# Shaping a minibinder against SdhE

Our target is SdhE, an FAD assembly factor from Alphaproteobacteria. The site we are looking at combines a helical surface with neighboring loops.

Here is the target sequence: MQDVEIYKKKLMFRAWHRGMKELDLLMGTFAQDELAGLEGDELAQFERLIDSEDNDLLNYFNGKQAVPSALAGTVFERIKAQVFTPDKYGKNL

And here is our starting binder, 66 residues long: SFERNIRPFIKILSRVSKAYKKEGTISLSKAKKLARKAGKKYRKKMSDSGKDVLDLVLKNHLKSLN

Predicted structure:
């Protein structure tokens, strides 16, 4: 197993287990859909977002705090713009 | 499993989608009202910042419907 694959598996786990369900939704679903394809700078951007404090992240996404340049970028904007539809996640609850 | 994590949101989004399907359209104001009703207990546990993120998620959902 390659070291990058282990690293991404750890990020996937962290994305789903933050303890705030609204952040689990934003970060976890993005990781499920996109993390396997992230490389280089985009992968680093995602990890920095995952490393961020929960309340800070909420305020970045809702626009109440300016996003630090280290966290800004295409990954942040893609997470913020995600569309969640009931059909995508099924009815098996 | 991630399904359990997102279940409250799926319930809210399903309620909004059902109203859209019945009426053929839905305003943001009506969608927010339905979301507050469908998620009332969950919203009581949320911070103001968390509620704002829920509103963002709802807004993105409405774009997919309209």
């Amino acid at each position: 197993m390659q070291d990058v694959e282990i690293y991404k598996k750890k990020l996937m786990f962290r994305a789903w287990h933050r303890g705030m369900k609204e952040l689990d939704l934003l970060m976890g679903t993005f990781a499920q859909d996109e993390l396997a394809g992230l490389e280089g700078d985009e992968l680093a951007q995602f990890e920095r977002l995952i490393d961020s404090e929960d309340n800070d992240l909420l305020n970045y996404f809702n626009g109440k705090q300016a996003v630090p340049s280290a966290l800004a970028g295409t990954v942040f904007e893609r997470i913020k713009a995600q569309v969640f539809t009931p059909d995508k996640y099924g009815k098996n609850l | 499993s991630f399904e359990r994590n997102i279940r409250p949101f799926i319930k809210i989004l399903s309620r909004v989608s059902k109203a859209y399907k019945k009426e053929g359209t839905i305003s943001l104001s009506k969608a927010k009202k339905l979301a507050r009703k469908a998620g009332k207990k969950y919203r009581k546990k949320m911070s103001d910042s968390g509620k704002d993120v829920l509103d963002l998620v709802l807004k993105n959902h409405l774009k997919s419907l309209n």

The binder's first helix lies against target Trp16, Leu25, Pro86 and Tyr89, while its third runs across target Leu26, Asn62 and the stretch from Lys80 to Phe84. All structures and binding effects here are computed estimates, untested by experiment. Each round makes replacements in the parent sequence, meaning the best design so far.

## Round 1

We begin with Leu56 to Ala and His61 to Asn. Binder Leu56 grazes target Phe61 and Lys80, while His61 hydrogen-bonds to the target's Phe84 backbone and rests on its Pro86. Against the parent, the pair is predicted to be much weaker. No reliable pose emerges; lost bulk or a lost hydrogen bond could be responsible.

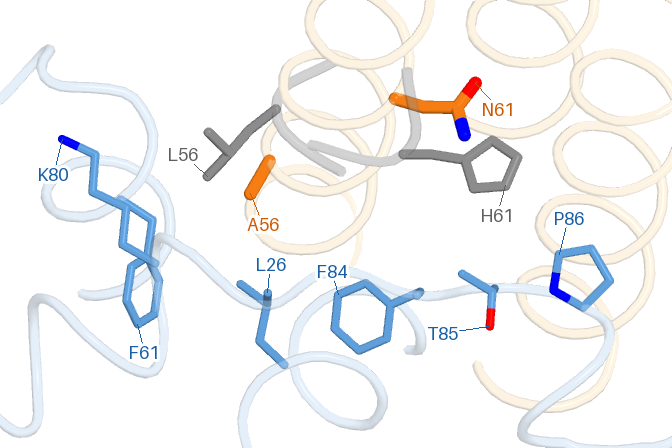
His61 to Asn and Leu56 to Ala are laid onto the parent's pose near target Phe61 and Phe84, with old side chains gray, new ones orange and target residues blue. Dashes in these pictures mark polar contacts in a single prediction; the discussion ignores those that don't recur across predictions.

## Round 2

Next come Phe2 to Met and Pro8 to Leu. Binder Phe2 leans on target Trp16, and Pro8 has no lasting contact. Under these replacements, predicted affinity moves downward. Met2 still meets Trp16, and binder Asn5 gains target Lys21, but His61 leaves target Pro86. Perhaps the altered first helix changes how the binder sits.

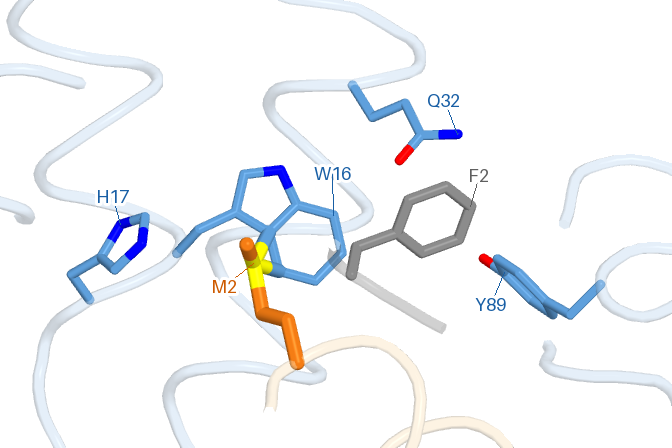
Phe2 to Met is shown with target Trp16, His17 and Tyr89.

## Round 3

Now take Phe2 to Ser and Phe9 to Tyr. Phe2 touches target Trp16, and Phe9 covers target Lys21, Glu22 and Leu25. This variant gives predicted parity, so the parent stays. Ser2 retains Trp16, and Tyr9 keeps Lys21 and Leu25, suggesting that this pose can do without a ring at binder position 2.

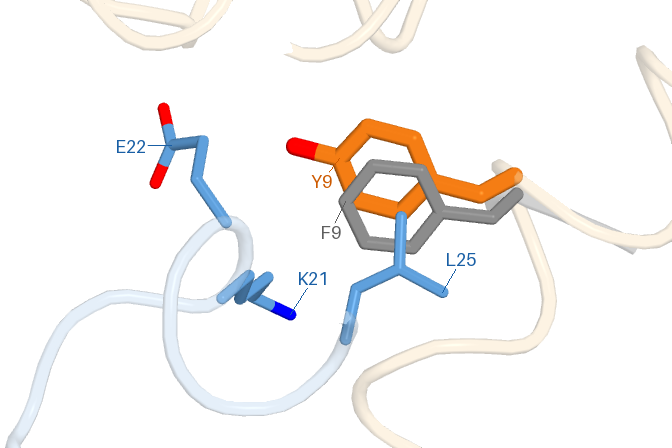
Phe9 to Tyr appears beside target Lys21, Glu22 and Leu25.

## Round 4

Here we have Ser47 to Met, Asp52 to His and Leu56 to Tyr. Binder Asp52 touches target Asn62 and forms a salt bridge with target Lys64; the other two only brush SdhE. Compared with the parent, the computed binding outcome is a heavy loss. The variant cannot be placed confidently, possibly because the charge pair is gone or the rings crowd the interface.

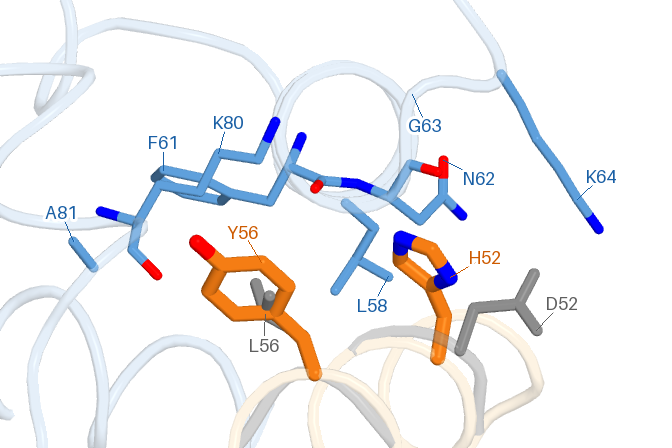
Leu56 to Tyr and Asp52 to His are laid onto the parent's pose near target Phe61, Asn62 and Lys64.

## Round 5

Phe2 to Met returns, alongside Ser49 to Asp. Phe2 sits on target Trp16, while Ser49 touches target Leu58 and hydrogen-bonds to target Asn59. Versus the parent, modeled binding is equivalent, and neither is kept. Asp49 retains Leu58, makes a backbone hydrogen bond to target Asn62 and pairs with target Lys64. Trading one polar interaction for others may bring little net benefit.

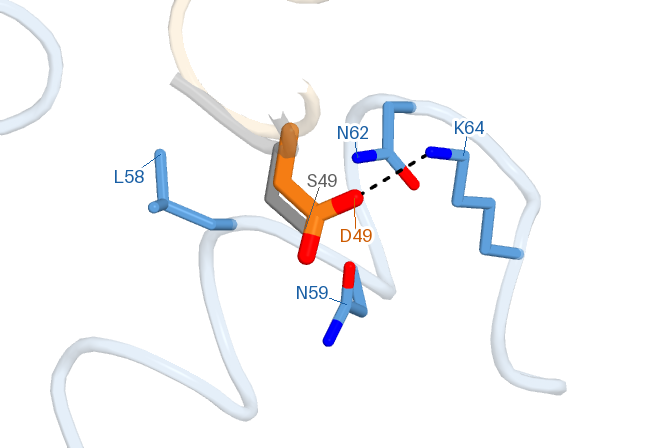
Ser49 to Asp is shown among target Leu58, Asn59, Asn62 and Lys64.

## Round 6

Consider Ser17 to Arg and Met46 to Phe, at binder residues that skim target Pro86 and Glu22, respectively. With this pair, expected affinity falls. Both new side chains are bulky and might fit poorly, but without a dependable pose, contacts cannot tell us why.

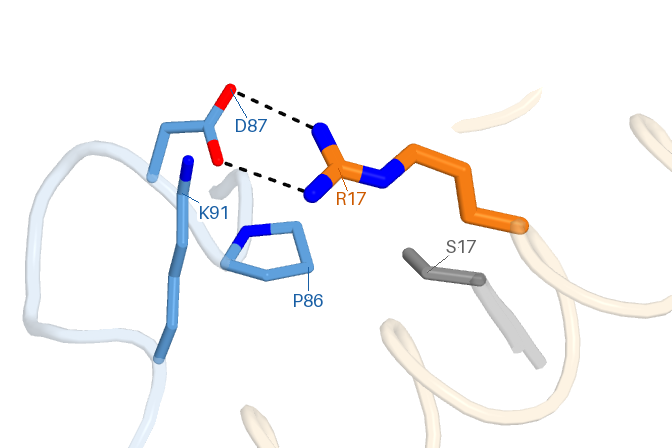
Ser17 to Arg appears with target Pro86, Asp87 and Lys91.

## Round 7

This round brings Asn5 to Val and Leu56 to Met. Asn5 hydrogen-bonds to the backbone of target Trp16, and Leu56 lightly touches target Phe61 and Lys80. The variant yields a predicted affinity gain and becomes the parent.

Val5 now nestles against target Lys21, Asp24 and Leu25, and Met56 against target Leu26, Phe61 and Lys80. Binder Arg4 adds a salt bridge to Asp24. Closer nonpolar packing plausibly helps, though we cannot divide the credit.

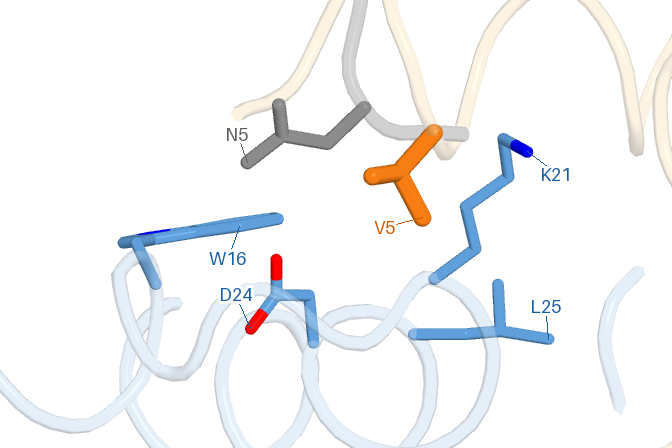
Asn5 to Val is shown with target Trp16, Lys21, Asp24 and Leu25.

## Round 8

We turn to Phe2 to Tyr and Met46 to Ser. Phe2 now rests on target Tyr89, and Met46, in a binder loop, on target Lys21 and Glu22. Relative to the parent, the predicted binding outcome is a wash, so the parent remains. Tyr2 switches to target Trp16, and Ser46 hydrogen-bonds to both of methionine's partners, perhaps compensating for lost packing.

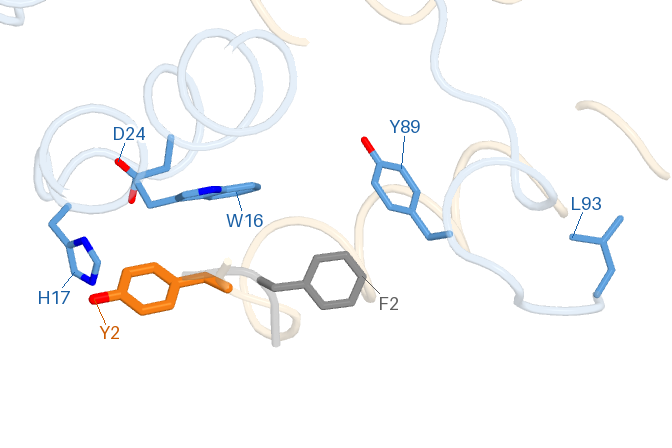
Phe2 to Tyr appears with target Trp16, Tyr89 and Leu93.

## Round 9

Next are Phe9 to Val, Ser14 to Ala and Leu54 to Pro. Phe9 contacts target Leu25 and Phe84, Ser14 meets target Pro86, and Leu54 meets target Glu22. Against the parent, computed binding is far weaker, with no trustworthy pose. Proline probably disrupts the third helix, although removing the ring could also matter.

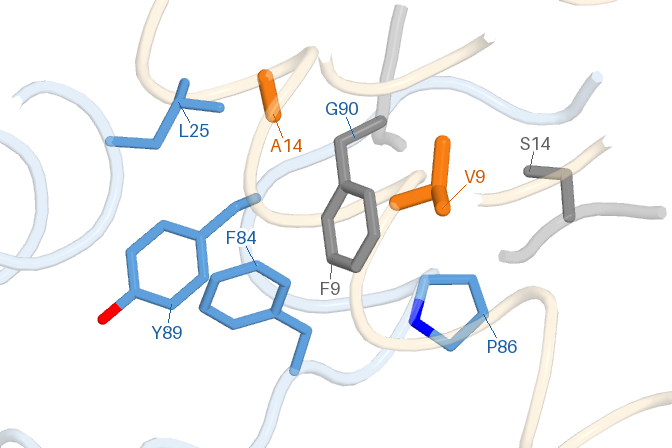
Phe9 to Val and Ser14 to Ala are shown near target Leu25, Phe84 and Pro86.

## Round 10

Now Ile10 to Leu accompanies Ser14 to Ala. Both old residues touch target Pro86, and Ile10 also reaches target Tyr89. Under these replacements, modeled affinity moves upward, and both carry forward. Leu10 lies against target Phe84, while Ala14 stays on Pro86. A methyl group may suit that proline ring better than a hydroxyl does, but neither replacement is tested alone.

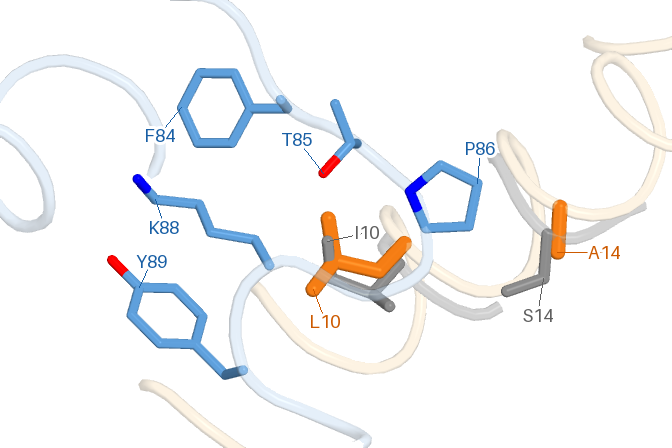
Ile10 to Leu and Ser14 to Ala appear beside target Phe84, Pro86 and Tyr89.

## Round 11

Take Ser47 to Asp, Asp52 to Gly and Asn60 to Tyr. Ser47 grazes target Glu22 and Leu58, Asp52 pairs with target Lys64, and Asn60 hydrogen-bonds to the target backbone at Lys80 and Gln82. This variant brings a predicted affinity loss. The salt bridge and those hydrogen bonds disappear, and Asp47 sits near the similarly charged Glu22. Any of these could contribute.

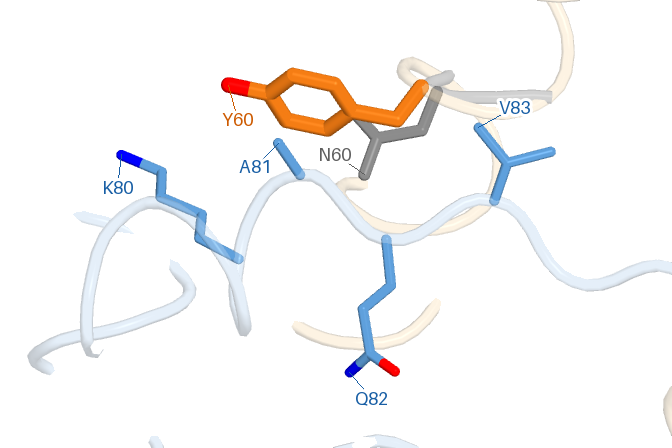
Asn60 to Tyr is shown against target Lys80, Ala81, Gln82 and Val83.

## Round 12

Here the replacements are Phe2 to Ile, Ser47 to Asn and Leu54 to Asn. Phe2 contacts target Tyr89 and Leu93; Leu54 leans on target Glu22, which Ser47 only skims. With the parent as reference, the expected binding outcome is a large loss. No clear pose results. Asparagine at 54 might weaken the binder's helix, but that is conjecture.

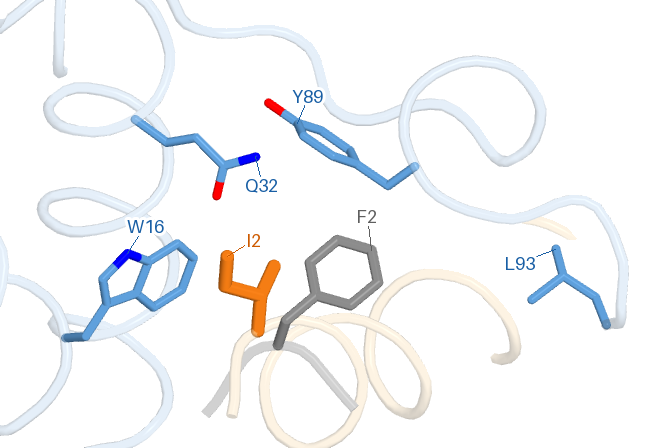
Phe2 to Ile appears with target Trp16, Tyr89 and Leu93.

## Round 13

Along the third helix, we have Asp52 to Tyr, Met56 to Ile and Val57 to Ala. Asp52 engages target Asn62 and Lys64, Met56 covers target Leu26, Phe61 and Lys80, and Val57 meets target Phe84. Versus the parent, predicted binding is much weaker. Placement is uncertain, plausibly because a charge pair and two nonpolar side chains change together.

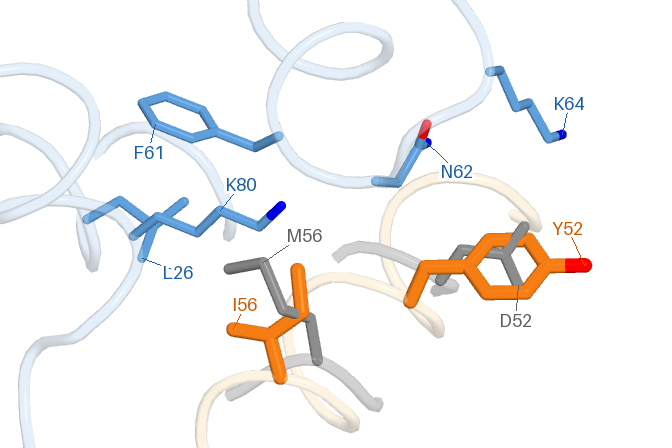
Met56 to Ile and Asp52 to Tyr are shown near target Leu26, Phe61 and Lys64.

## Round 14

Now consider Phe9 to Ala and Leu10 to Ile. Both old residues touch target Phe84, and Phe9 also touches target Leu25. Under this pair, computed affinity drops sharply. Ile10 reaches target Phe84, Pro86 and Tyr89, but Ala9 keeps only Leu25, and binder Val5 and Ile6 lose contacts. Since earlier parents carry isoleucine at 10, the missing ring seems the likelier cause.

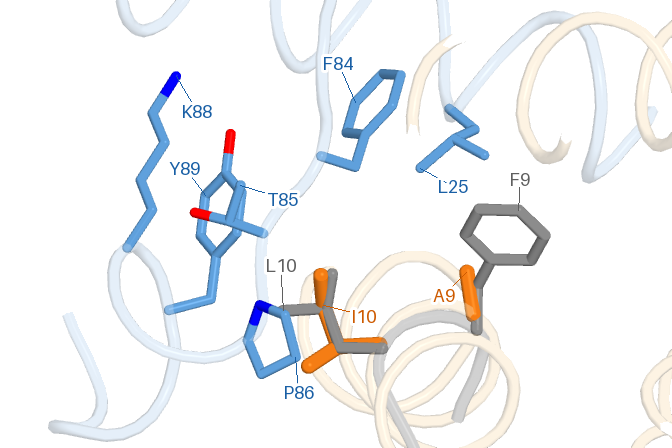
Leu10 to Ile and Phe9 to Ala appear with target Leu25, Phe84, Pro86 and Tyr89.

## Round 15

Next come Phe2 to Leu and Gly50 to Pro. Phe2 rests on target Tyr89 and Leu93, while Gly50 just reaches target Glu22 and Leu58. The variant shows a steep loss of predicted affinity and no convincing pose. Proline adds bulk and removes a backbone hydrogen-bond donor, which may be costly so near the target.

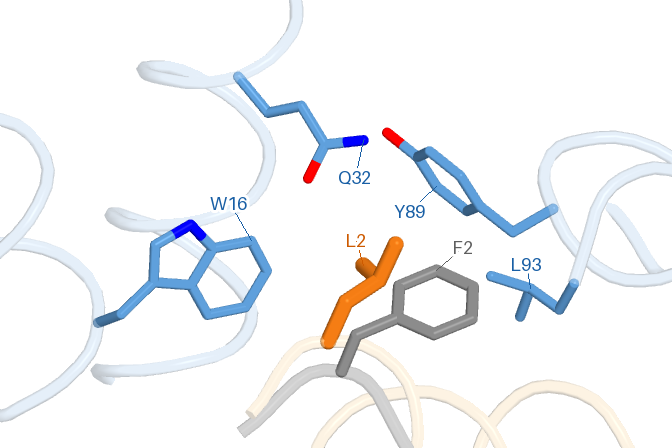
Phe2 to Leu is shown beside target Trp16, Tyr89 and Leu93.

## Round 16

This time we pair Val5 to Ala with Phe9 to Tyr. Val5 contacts target Lys21, Asp24 and Leu25, and Phe9 spans target Leu25 and Phe84. Set against the parent, the modeled binding outcome is a major loss. Ala5 moves to target Trp16, and Tyr9 loses Phe84. Tyrosine is tolerated in round 3, so shrinking valine may be the problem, though the parent differs here.

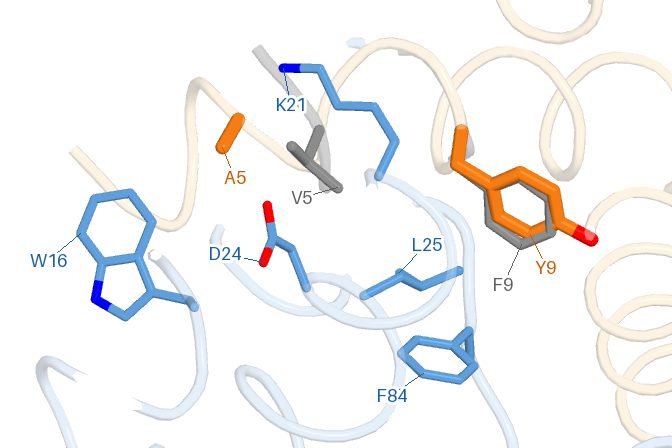
Val5 to Ala and Phe9 to Tyr appear among target Trp16, Leu25 and Phe84.

## Round 17

Now we have Leu10 to Ile, Ile12 to Ala and Met56 to Leu. Leu10 touches target Phe84, Ile12 has no consistent partner on SdhE, and Met56 meets target Leu26, Phe61 and Lys80. Versus the parent, predicted binding is far stronger, and all three are kept.

The pose shifts. Ile10 spreads over target Phe84, Thr85, Pro86 and Tyr89, and Leu56 retains Leu26 and Lys80. Binder Phe2 leaves Tyr89 for target Lys21, Glu22 and Leu25, while Val5 loses target Lys21 and Asp24. Two replacements restore starting residues, so Ala12 may let the first helix settle differently, but its effect is not isolated.

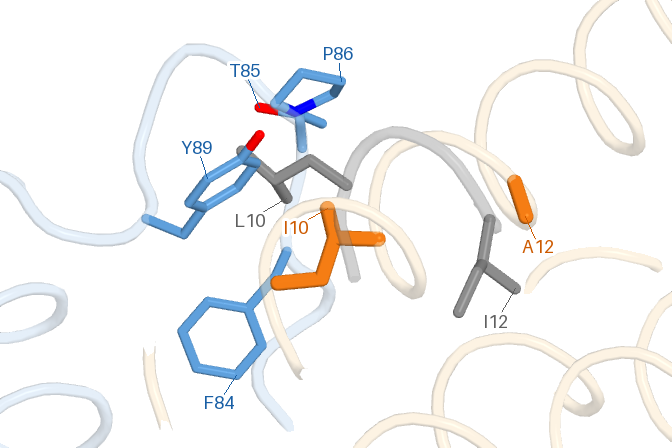
Leu10 to Ile and Ile12 to Ala are shown near target Phe84, Pro86 and Tyr89, with the old binder laid onto the new pose.

## Round 18

Take Glu3 to Asp and Val53 to Asn. Binder Glu3 touches target Lys21, and Val53 sits against target Glu22 and Leu26. Under these replacements, expected affinity falls steeply, and the parent stands. We have no reliable pose, but burying a polar amide against leucine is a plausible penalty.

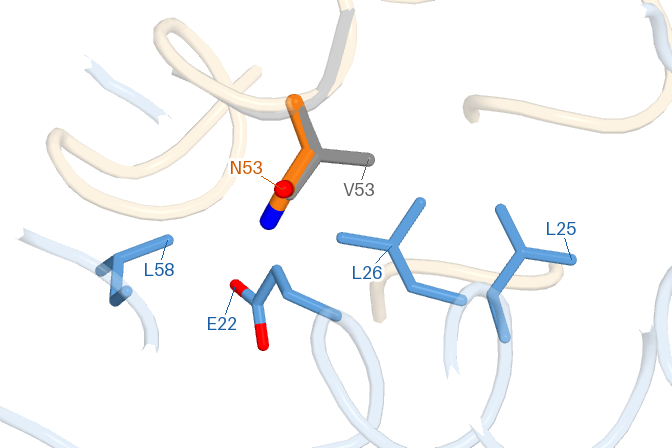
Val53 to Asn is laid onto the parent's pose near target Glu22, Leu25, Leu26 and Leu58.

## What SdhE asks of a binder

The best design comes from round 17 and is predicted to bind far better than the start. Its net replacements are Asn5 to Val, Ile12 to Ala and Ser14 to Ala.

Here is its sequence: SFERVIRPFIKALARVSKAYKKEGTISLSKAKKLARKAGKKYRKKMSDSGKDVLDLVLKNHLKSLN

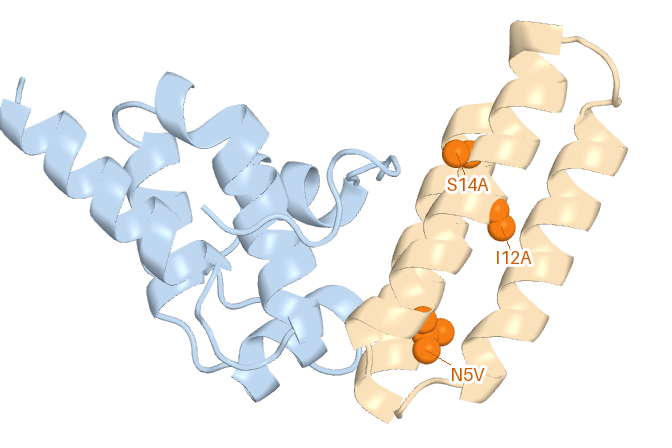
The final complex shows the target in pale blue and the binder in pale orange, with side chains that differ from the start as orange spheres.

On the binder's first helix, the predictions favor nonpolar coverage of the target's Phe84 to Tyr89 loop, with a branched side chain at 10 and a small one at 14, supported by Arg7 and Lys11. In the final pose, binder Phe2 covers target Lys21, Glu22 and Leu25. Val5, Phe9 and Ala12 belong to the favored combination too, although they are not among its main contacts.

On the third helix, the predictions favor aliphatic side chains: Val53 and Leu56 over target Leu26, and Val57 on target Phe84. Small or polar residues surround them. Binder Ser49 and the Gly50 backbone hydrogen-bond to target Glu22, Asp52 to target Asn62, and Asn60 to the target backbone at Lys80 and Gln82.

The predictions disfavor variants with proline in the third helix, a small residue at 9, asparagine at 53 or 54, or replacements of Asp52 or Asn60. Each of those changes arrives with others, so treat them as cautions whose individual costs remain unknown.